Target, a Roadblock/LAMTOR2 domain-containing protein from Tylenchomorpha: MLKTRALDAFLGEVVGGGVAGIVLFNKDGLTVSRALDNSRGGGNVYSALLANIWETFERHGVRDELKEVVIGCENGTVVLTRVASMLLAVLGTEDAPLGVLLVKLHALVDQLKIPLSAIST

Starting design, a minibinder of 72 residues: NSDIPEDEILFTLELRGASGRILVIAEDRDGRVAIEELGADDRLSPEELALYVRYLREAQRRLQALFRREAQ

Predicted structure:
Amino acid sequence: MLKTRALDAFLGEVVGGGVAGIVLFNKDGLTVSRALDNSRGGGNVYSALLANIWETFERHGVRDELKEVVIGCENGTVVLTRVASMLLAVLGTEDAPLGVLLVKLHALVDQLKIPLSAIST
Amino acid sequence: NSDIPEDEILFTLELRGASGRILVIAEDRDGRVAIEELGADDRLSPEELALYVRYLREAQRRLQALFRREAQ
């Protein structure tokens, strides 16, 4: 059985070096696990917003299978993808190179795919 | 004036698929929105465009507030 505390600790090992936070959530926008640097918004604020963005574009905006979403802001970057039946987001600091964020995102997907598939269906 | 290149783009949203980039949406500080569809039709309805712009602005506000708090 995969426990939320173990997921939080695992994600926490990735925070740093340009990664400000990581959130794992379902497509309804409910947080399953998180590691956020100094956020008091909790994972639910990010999860709800990002799930809406994913669903909007997955449903209406693309002909190809949606694999990733990249959101660039003045002060940081978010990279978002699907893993099993869930969504995973890595939040990068202003100075984090996009390539570094994507490498970390893909590594997390590879590590989480099997465990998360075991608890969903 | 469909030009945004005052180098004042504040927010971007990029969708990626198996073939690479599918759609890029960018907004400058004047609220002008540019959309680049790569390998897709230009069939965004007015409703879809308004929805995308609303989500982009909502994401910008929430993410910017978080990042600004951490920068302090």

The site consisted of a target strand running from Lys67 to Cys73, an adjacent helical face bearing Tyr46, Leu49, Ile53 and Phe57, and a connecting loop that included Arg63 and Asp64. The binder's first strand paired with the target strand through backbone hydrogen bonds, while its helix lay against the helical face.

All structures were computed, and every effect on binding was judged from a predicted interface, not measured. Each mutant was made from the best design so far, the incumbent, and compared with it.

With L10R included, the binder was predicted to track the incumbent closely. Leu10, early in the first strand, had shared a backbone hydrogen bond with target Glu74. Arginine rested against that glutamate instead, without forming the salt bridge their charges might suggest. Leucine was retained.

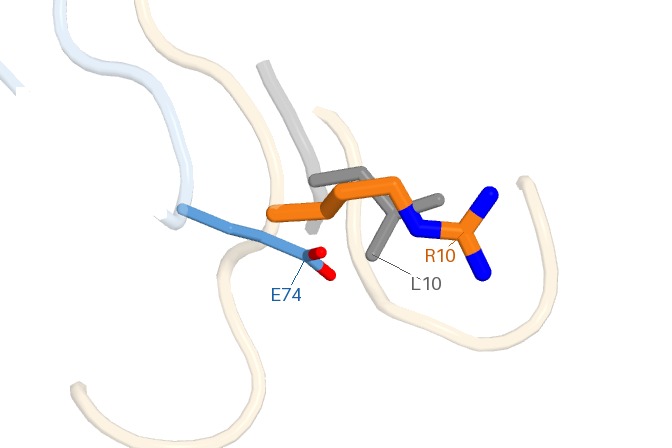
L10R beside target Glu74, with the old side chain in gray, the new one in orange and the target in blue. The close-ups each come from a single predicted structure, whose polar contacts are dashed; the discussion ignores those that don't recur across predictions.

Once R16Y was made, the modelled binder gripped the target about as tightly as the incumbent did. Tyrosine preserved this strand position's backbone bonds to target Lys67 and Glu68 and still lay across Glu68 and Val70. Only the salt bridge to Glu68 disappeared, which suggested that the charge was dispensable. Arginine stayed.

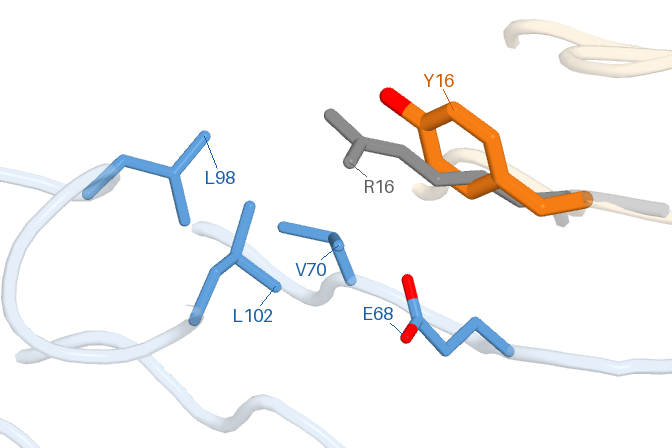
R16Y with target Glu68, Val70, Leu98 and Leu102.

With E14I in place, predicted binding was far stronger, and this mutant became the incumbent. Glutamate had engaged target Val70 only through the backbone; isoleucine kept that bond and added side-chain packing. Binder Ala18 gained a backbone bond to target Glu65, although Leu10 lost its own to target Glu74. The gain plausibly came from placing an uncharged, β-branched residue, which favors strand geometry, opposite a nonpolar valine.

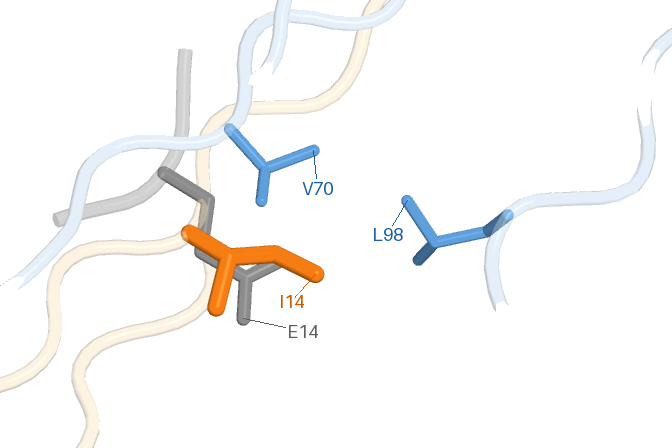
E14I with target Val70 and Leu98.

Computed affinity following D42G turned out lower, and the mutation was dropped. Asp42, in a binder loop, had formed a salt bridge with target Arg63, a residue that glycine scarcely reached. Binder Leu44 also lost its contact with Arg63, and Tyr52 its hydrogen bond to the backbone of target Val62. The aspartate probably helped hold this target loop against the binder.

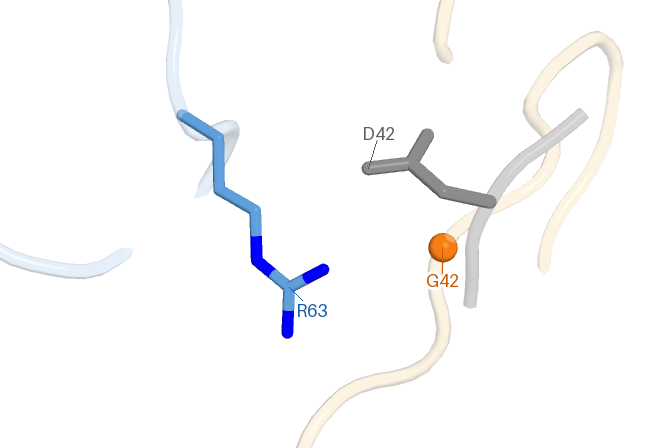
D42G beside target Arg63.

The T12S mutant was expected to bind just as tightly as the incumbent, and was not kept. Both threonine and serine bonded to target Gly72 through the strand backbone, an interaction that apparently had little need of the extra methyl group.

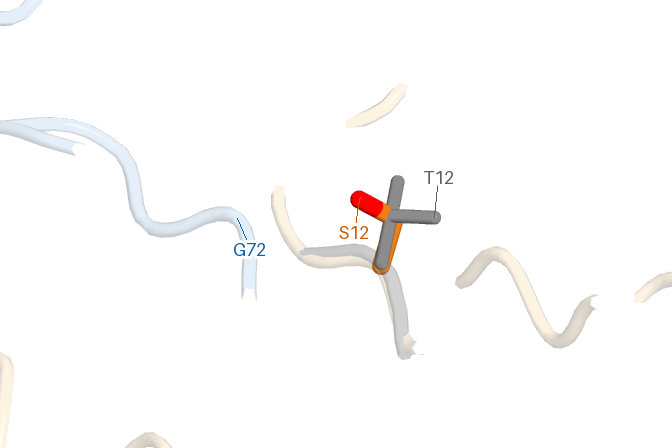
T12S beside target Gly72.

Carrying E70Q, the binder stayed level with the incumbent in the prediction. Near the end of its helix, glutamate and glutamine each leaned on target Tyr46. Their similar shapes seemed to matter more than their different charges, and glutamate remained.

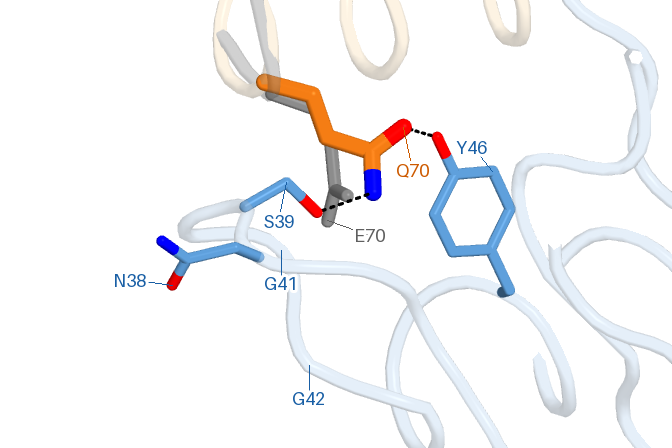
E70Q with target Asn38, Ser39, Gly41, Gly42 and Tyr46.

After L66A, the predicted grip was about as tight as before. Leu66 had reached from the binder helix to target Val45 and Tyr46, whereas alanine touched only Tyr46. The Val45 contact thus appeared to contribute little, and the incumbent stood.

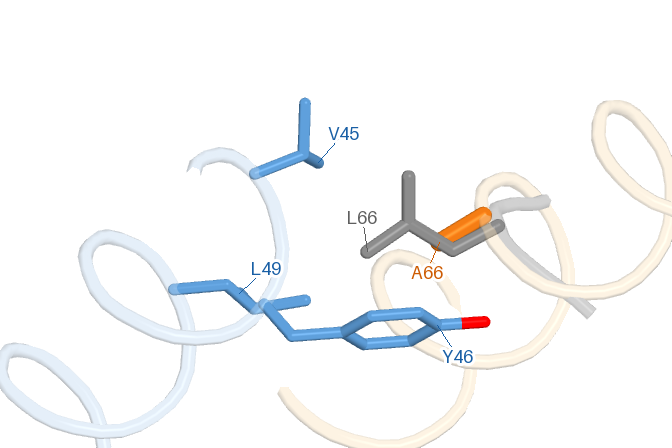
L66A with target Val45, Tyr46 and Leu49.

With F67S at the next helix position, modelled binding was weaker. The phenyl ring had nestled among target Tyr46, Cys73, Asn75, Gly76 and Val78. Serine offered only a hydrogen bond to Asn75, and binder Leu63 also lost touch with target Val78. A small polar group evidently could not replace the surface buried by the ring, so Phe67 was kept.

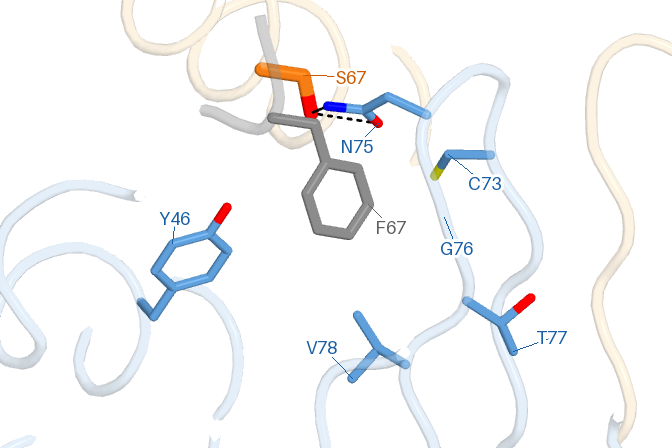
F67S with target Tyr46, Cys73, Asn75, Gly76 and Val78.

Predicted affinity following A18H came out lower. In the loop after the first strand, histidine reproduced alanine's backbone-mediated bonds to target Asp64 and Glu65 and its packing against Glu65 and Lys67. Neighboring Ser19 lost its packing on target Asp64, but other contacts were gained, leaving no clear explanation. Alanine stayed.

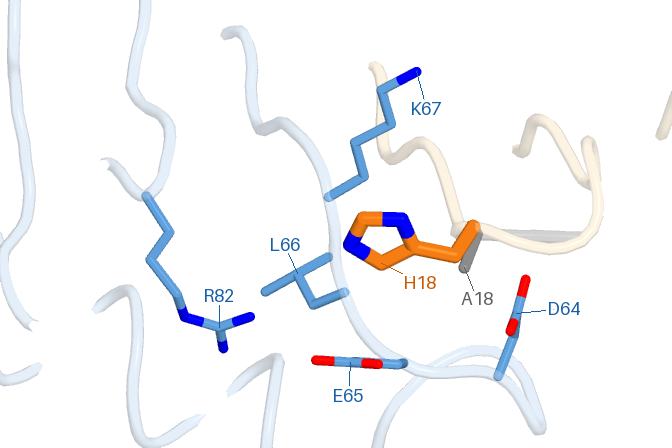
A18H with target Asp64, Glu65, Leu66, Lys67 and Arg82.

The Q60Y mutant was expected to bind more tightly than the incumbent, and replaced it. Gln60, on the binder helix, had only grazed target Cys73. Tyrosine packed against the cysteine and hydrogen-bonded to target Glu74, while binder Gln64 gained contacts with target Asn75 and Phe11 lost its contact with Cys73. The larger ring probably covered this end of the target strand better.

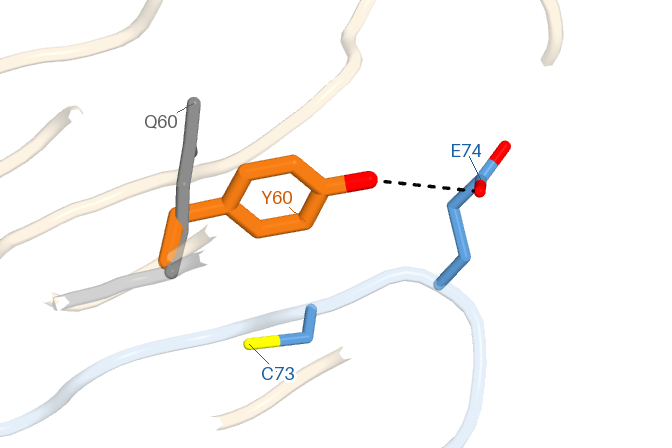
Q60Y with target Cys73 and Glu74.

With F11H included, the binder was computed to match the incumbent closely. By this stage Phe11, in the first strand, merely brushed target Gly72, and histidine did the same. There seemed little for a more polar ring to disturb, and the mutation was set aside.

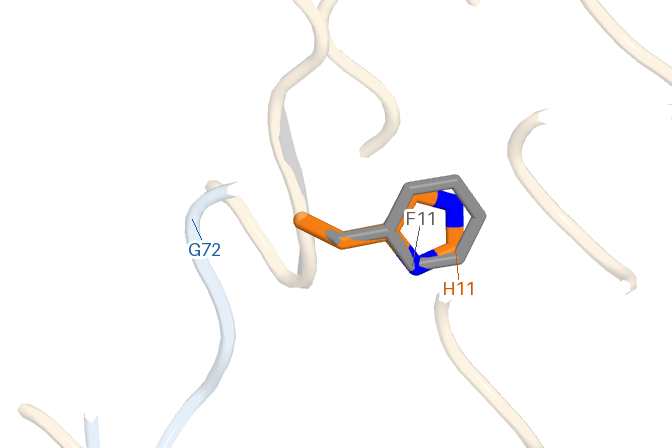
F11H beside target Gly72.

Once R16G was made, the binder was predicted to hold the target more loosely. Arginine's backbone bonds to target Lys67 and Glu68 vanished, along with its packing and salt bridge at Glu68. Contacts shifted along the strand, and binder Thr12 lost its bond to target Gly72. Since tyrosine had been tolerated here, the likelier cause was flexible glycine unsettling the strand pairing, more than the missing charge. Arginine was retained.

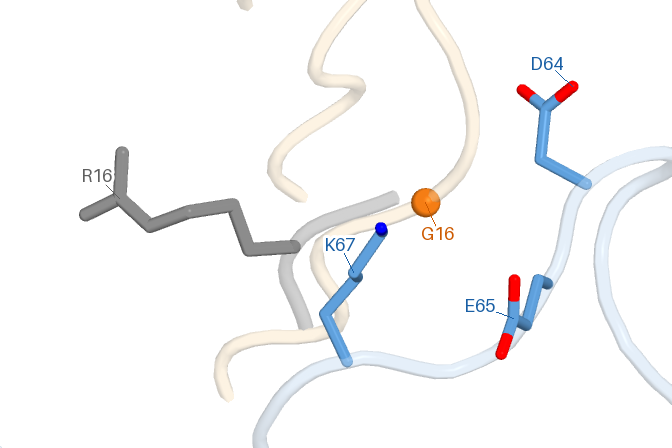
R16G with target Asp64, Glu65 and Lys67, the old binder laid onto the new pose.

With L13H in place, computed binding was weaker than for the incumbent. Leu13 had pointed from the first strand onto target Phe57. Histidine instead met target Ile71 and Gly72, bonding to the latter's backbone, while binder Arg29 and Tyr60 lost their polar links to target Glu74. The new hydrogen bond apparently did not repay the lost hydrophobic contact and the wider disturbance, so leucine stayed.

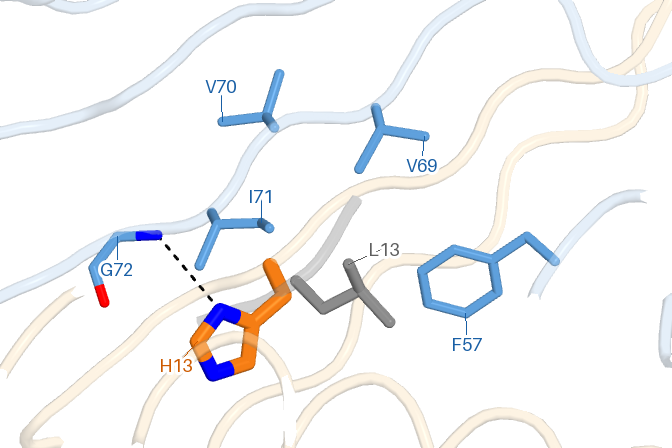
L13H with target Phe57, Val69, Val70, Ile71 and Gly72.

Modelled affinity following F11Q was essentially unchanged, and the incumbent stood. Glutamine, like both rings before it, hardly met target Gly72, reinforcing the impression that this side chain contributed little to recognition.

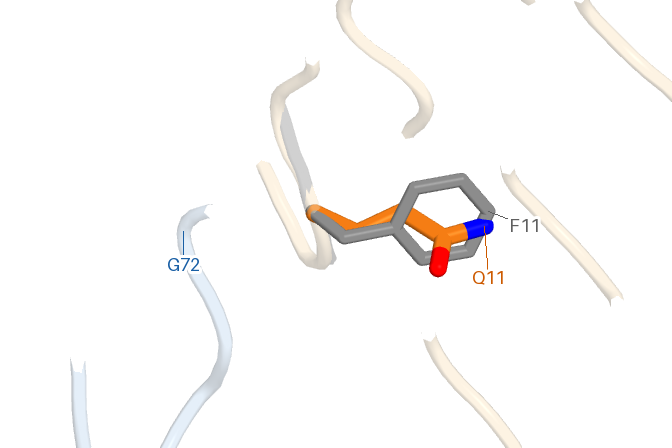
F11Q beside target Gly72.

The L56A mutant was expected to bind more tightly, and became the incumbent. Leu56, on the binder helix, had made only glancing contact with target Phe57 and Ile71, and alanine just skimmed Phe57. Binder Leu63 exchanged a contact with target Ile53 for one with Tyr46, and Tyr60 gave up its hydrogen bond to target Glu74. Less bulk may have let the helix settle differently, though the contacts alone did not explain the gain.

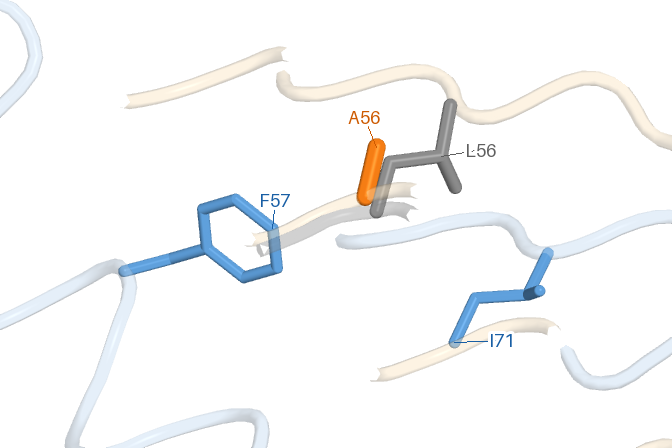
L56A with target Phe57 and Ile71.

Bearing Q64D, the binder was predicted to keep pace with the incumbent. The shorter aspartate preserved this helix position's hydrogen bond to target Asn75 but not its packing there, and binder Leu63 slipped off target Cys73. Neither loss appeared costly, and glutamine remained.

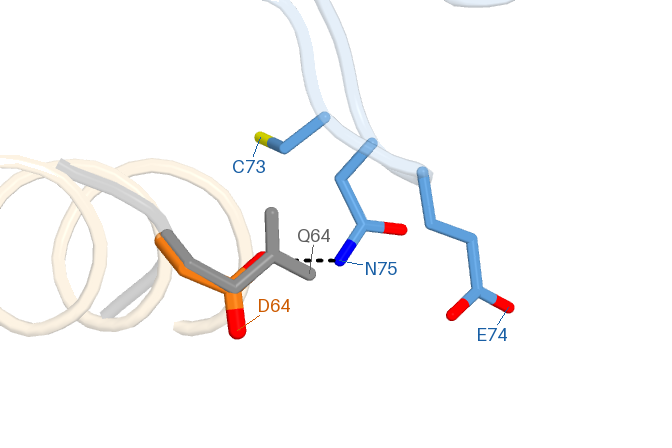
Q64D with target Cys73, Glu74 and Asn75.

Once R29K was made, the computed grip was about as firm as the incumbent's. Arg29, in a binder loop, had formed a salt bridge with target Glu74, whereas lysine found no lasting partner. Ion pairs exposed to water often yield little net energy, which may have been the case here. Arginine was kept.

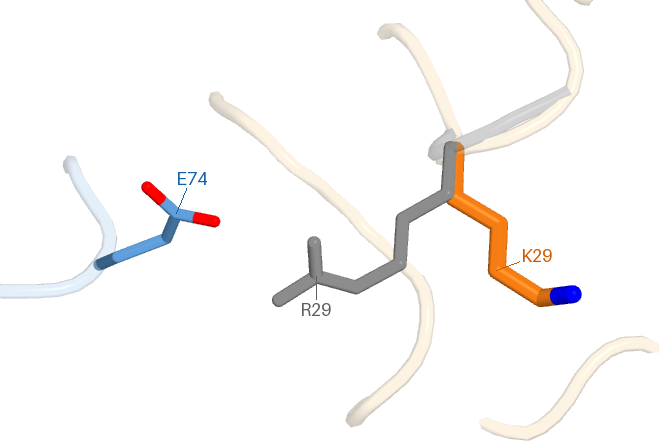
R29K beside target Glu74.

With I14T in place, predicted binding was about the same, and isoleucine stayed. Threonine held the backbone bond to target Val70 but lost the side-chain packing. This tempered the reading of E14I: because threonine is also β-branched and uncharged, strand preference or removal of the glutamate's charge explained that large gain better than hydrophobic contact alone.

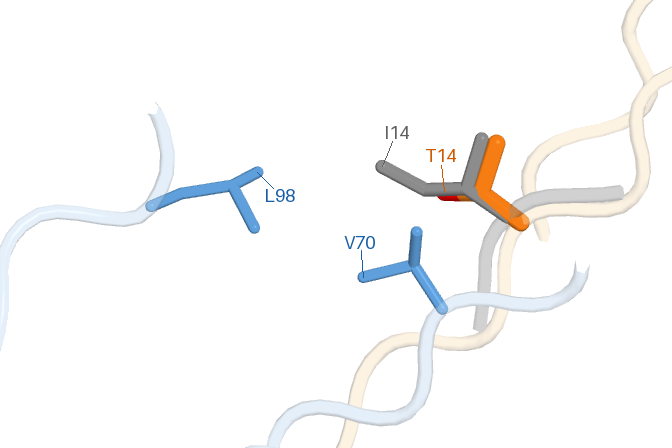
I14T with target Val70 and Leu98.

The Y55T mutant was expected to bind as tightly as the incumbent, and was not adopted. From the binder helix, threonine still reached target Thr56, Phe57 and His60, as tyrosine had, and added a hydrogen bond to His60. That bond may have offset its smaller surface.

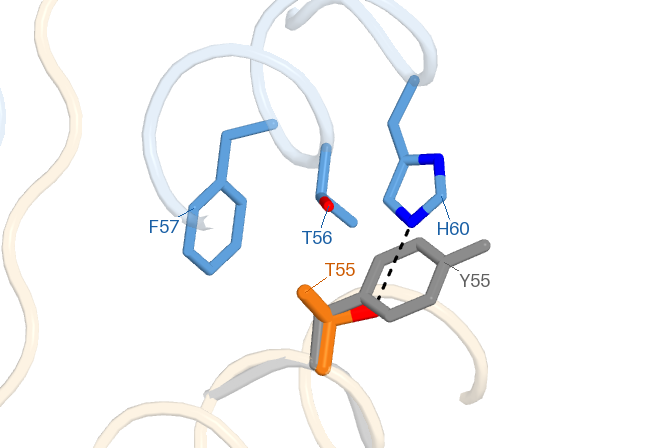
Y55T with target Thr56, Phe57 and His60.

The best design overall combined E14I, Q60Y and L56A, and was predicted to bind far more strongly than the start: NSDIPEDEILFTLILRGASGRILVIAEDRDGRVAIEELGADDRLSPEELALYVRYAREAYRRLQALFRREAQ

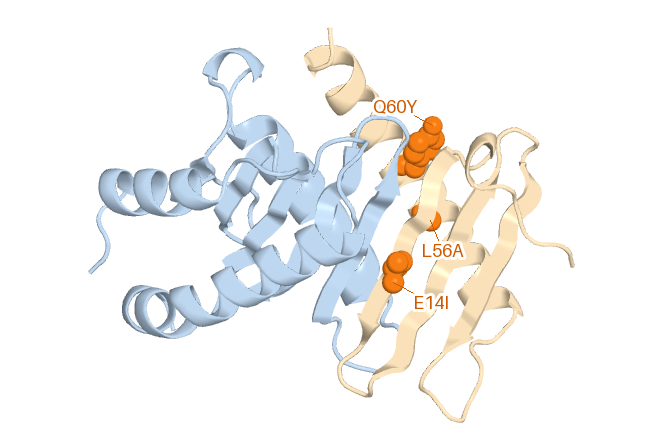
The final complex, with the target in pale blue, the binder in pale orange and the side chains changed by E14I, L56A and Q60Y as orange spheres.

For this target, the predictions favored a binder strand firmly paired with the target's Lys67 to Gly72 stretch through the backbones of binder positions 12, 14 and 16. Position 14 did best with an uncharged, β-branched residue, and position 16 accepted arginine or tyrosine. Nonpolar packing flanked that pairing: binder Leu13 on target Phe57, Tyr60 over target Cys73, and Phe67 between target Tyr46 and Val78, with a small residue preferred at helix position 56. Binder Leu15, Tyr52 and Leu63 also packed broadly, but were never varied. At the target loop, the favored arrangement was an acidic residue at binder position 42 facing Arg63, with alanine at binder position 18.

The changes to avoid, by the same predictions, were glycine at binder positions 16 or 42, histidine at 13 or 18, and a small polar residue at 67. Binder positions 10, 11, 12, 29, 55, 64, 66 and 70 tolerated the substitutions tried, without any clear gain in predicted affinity.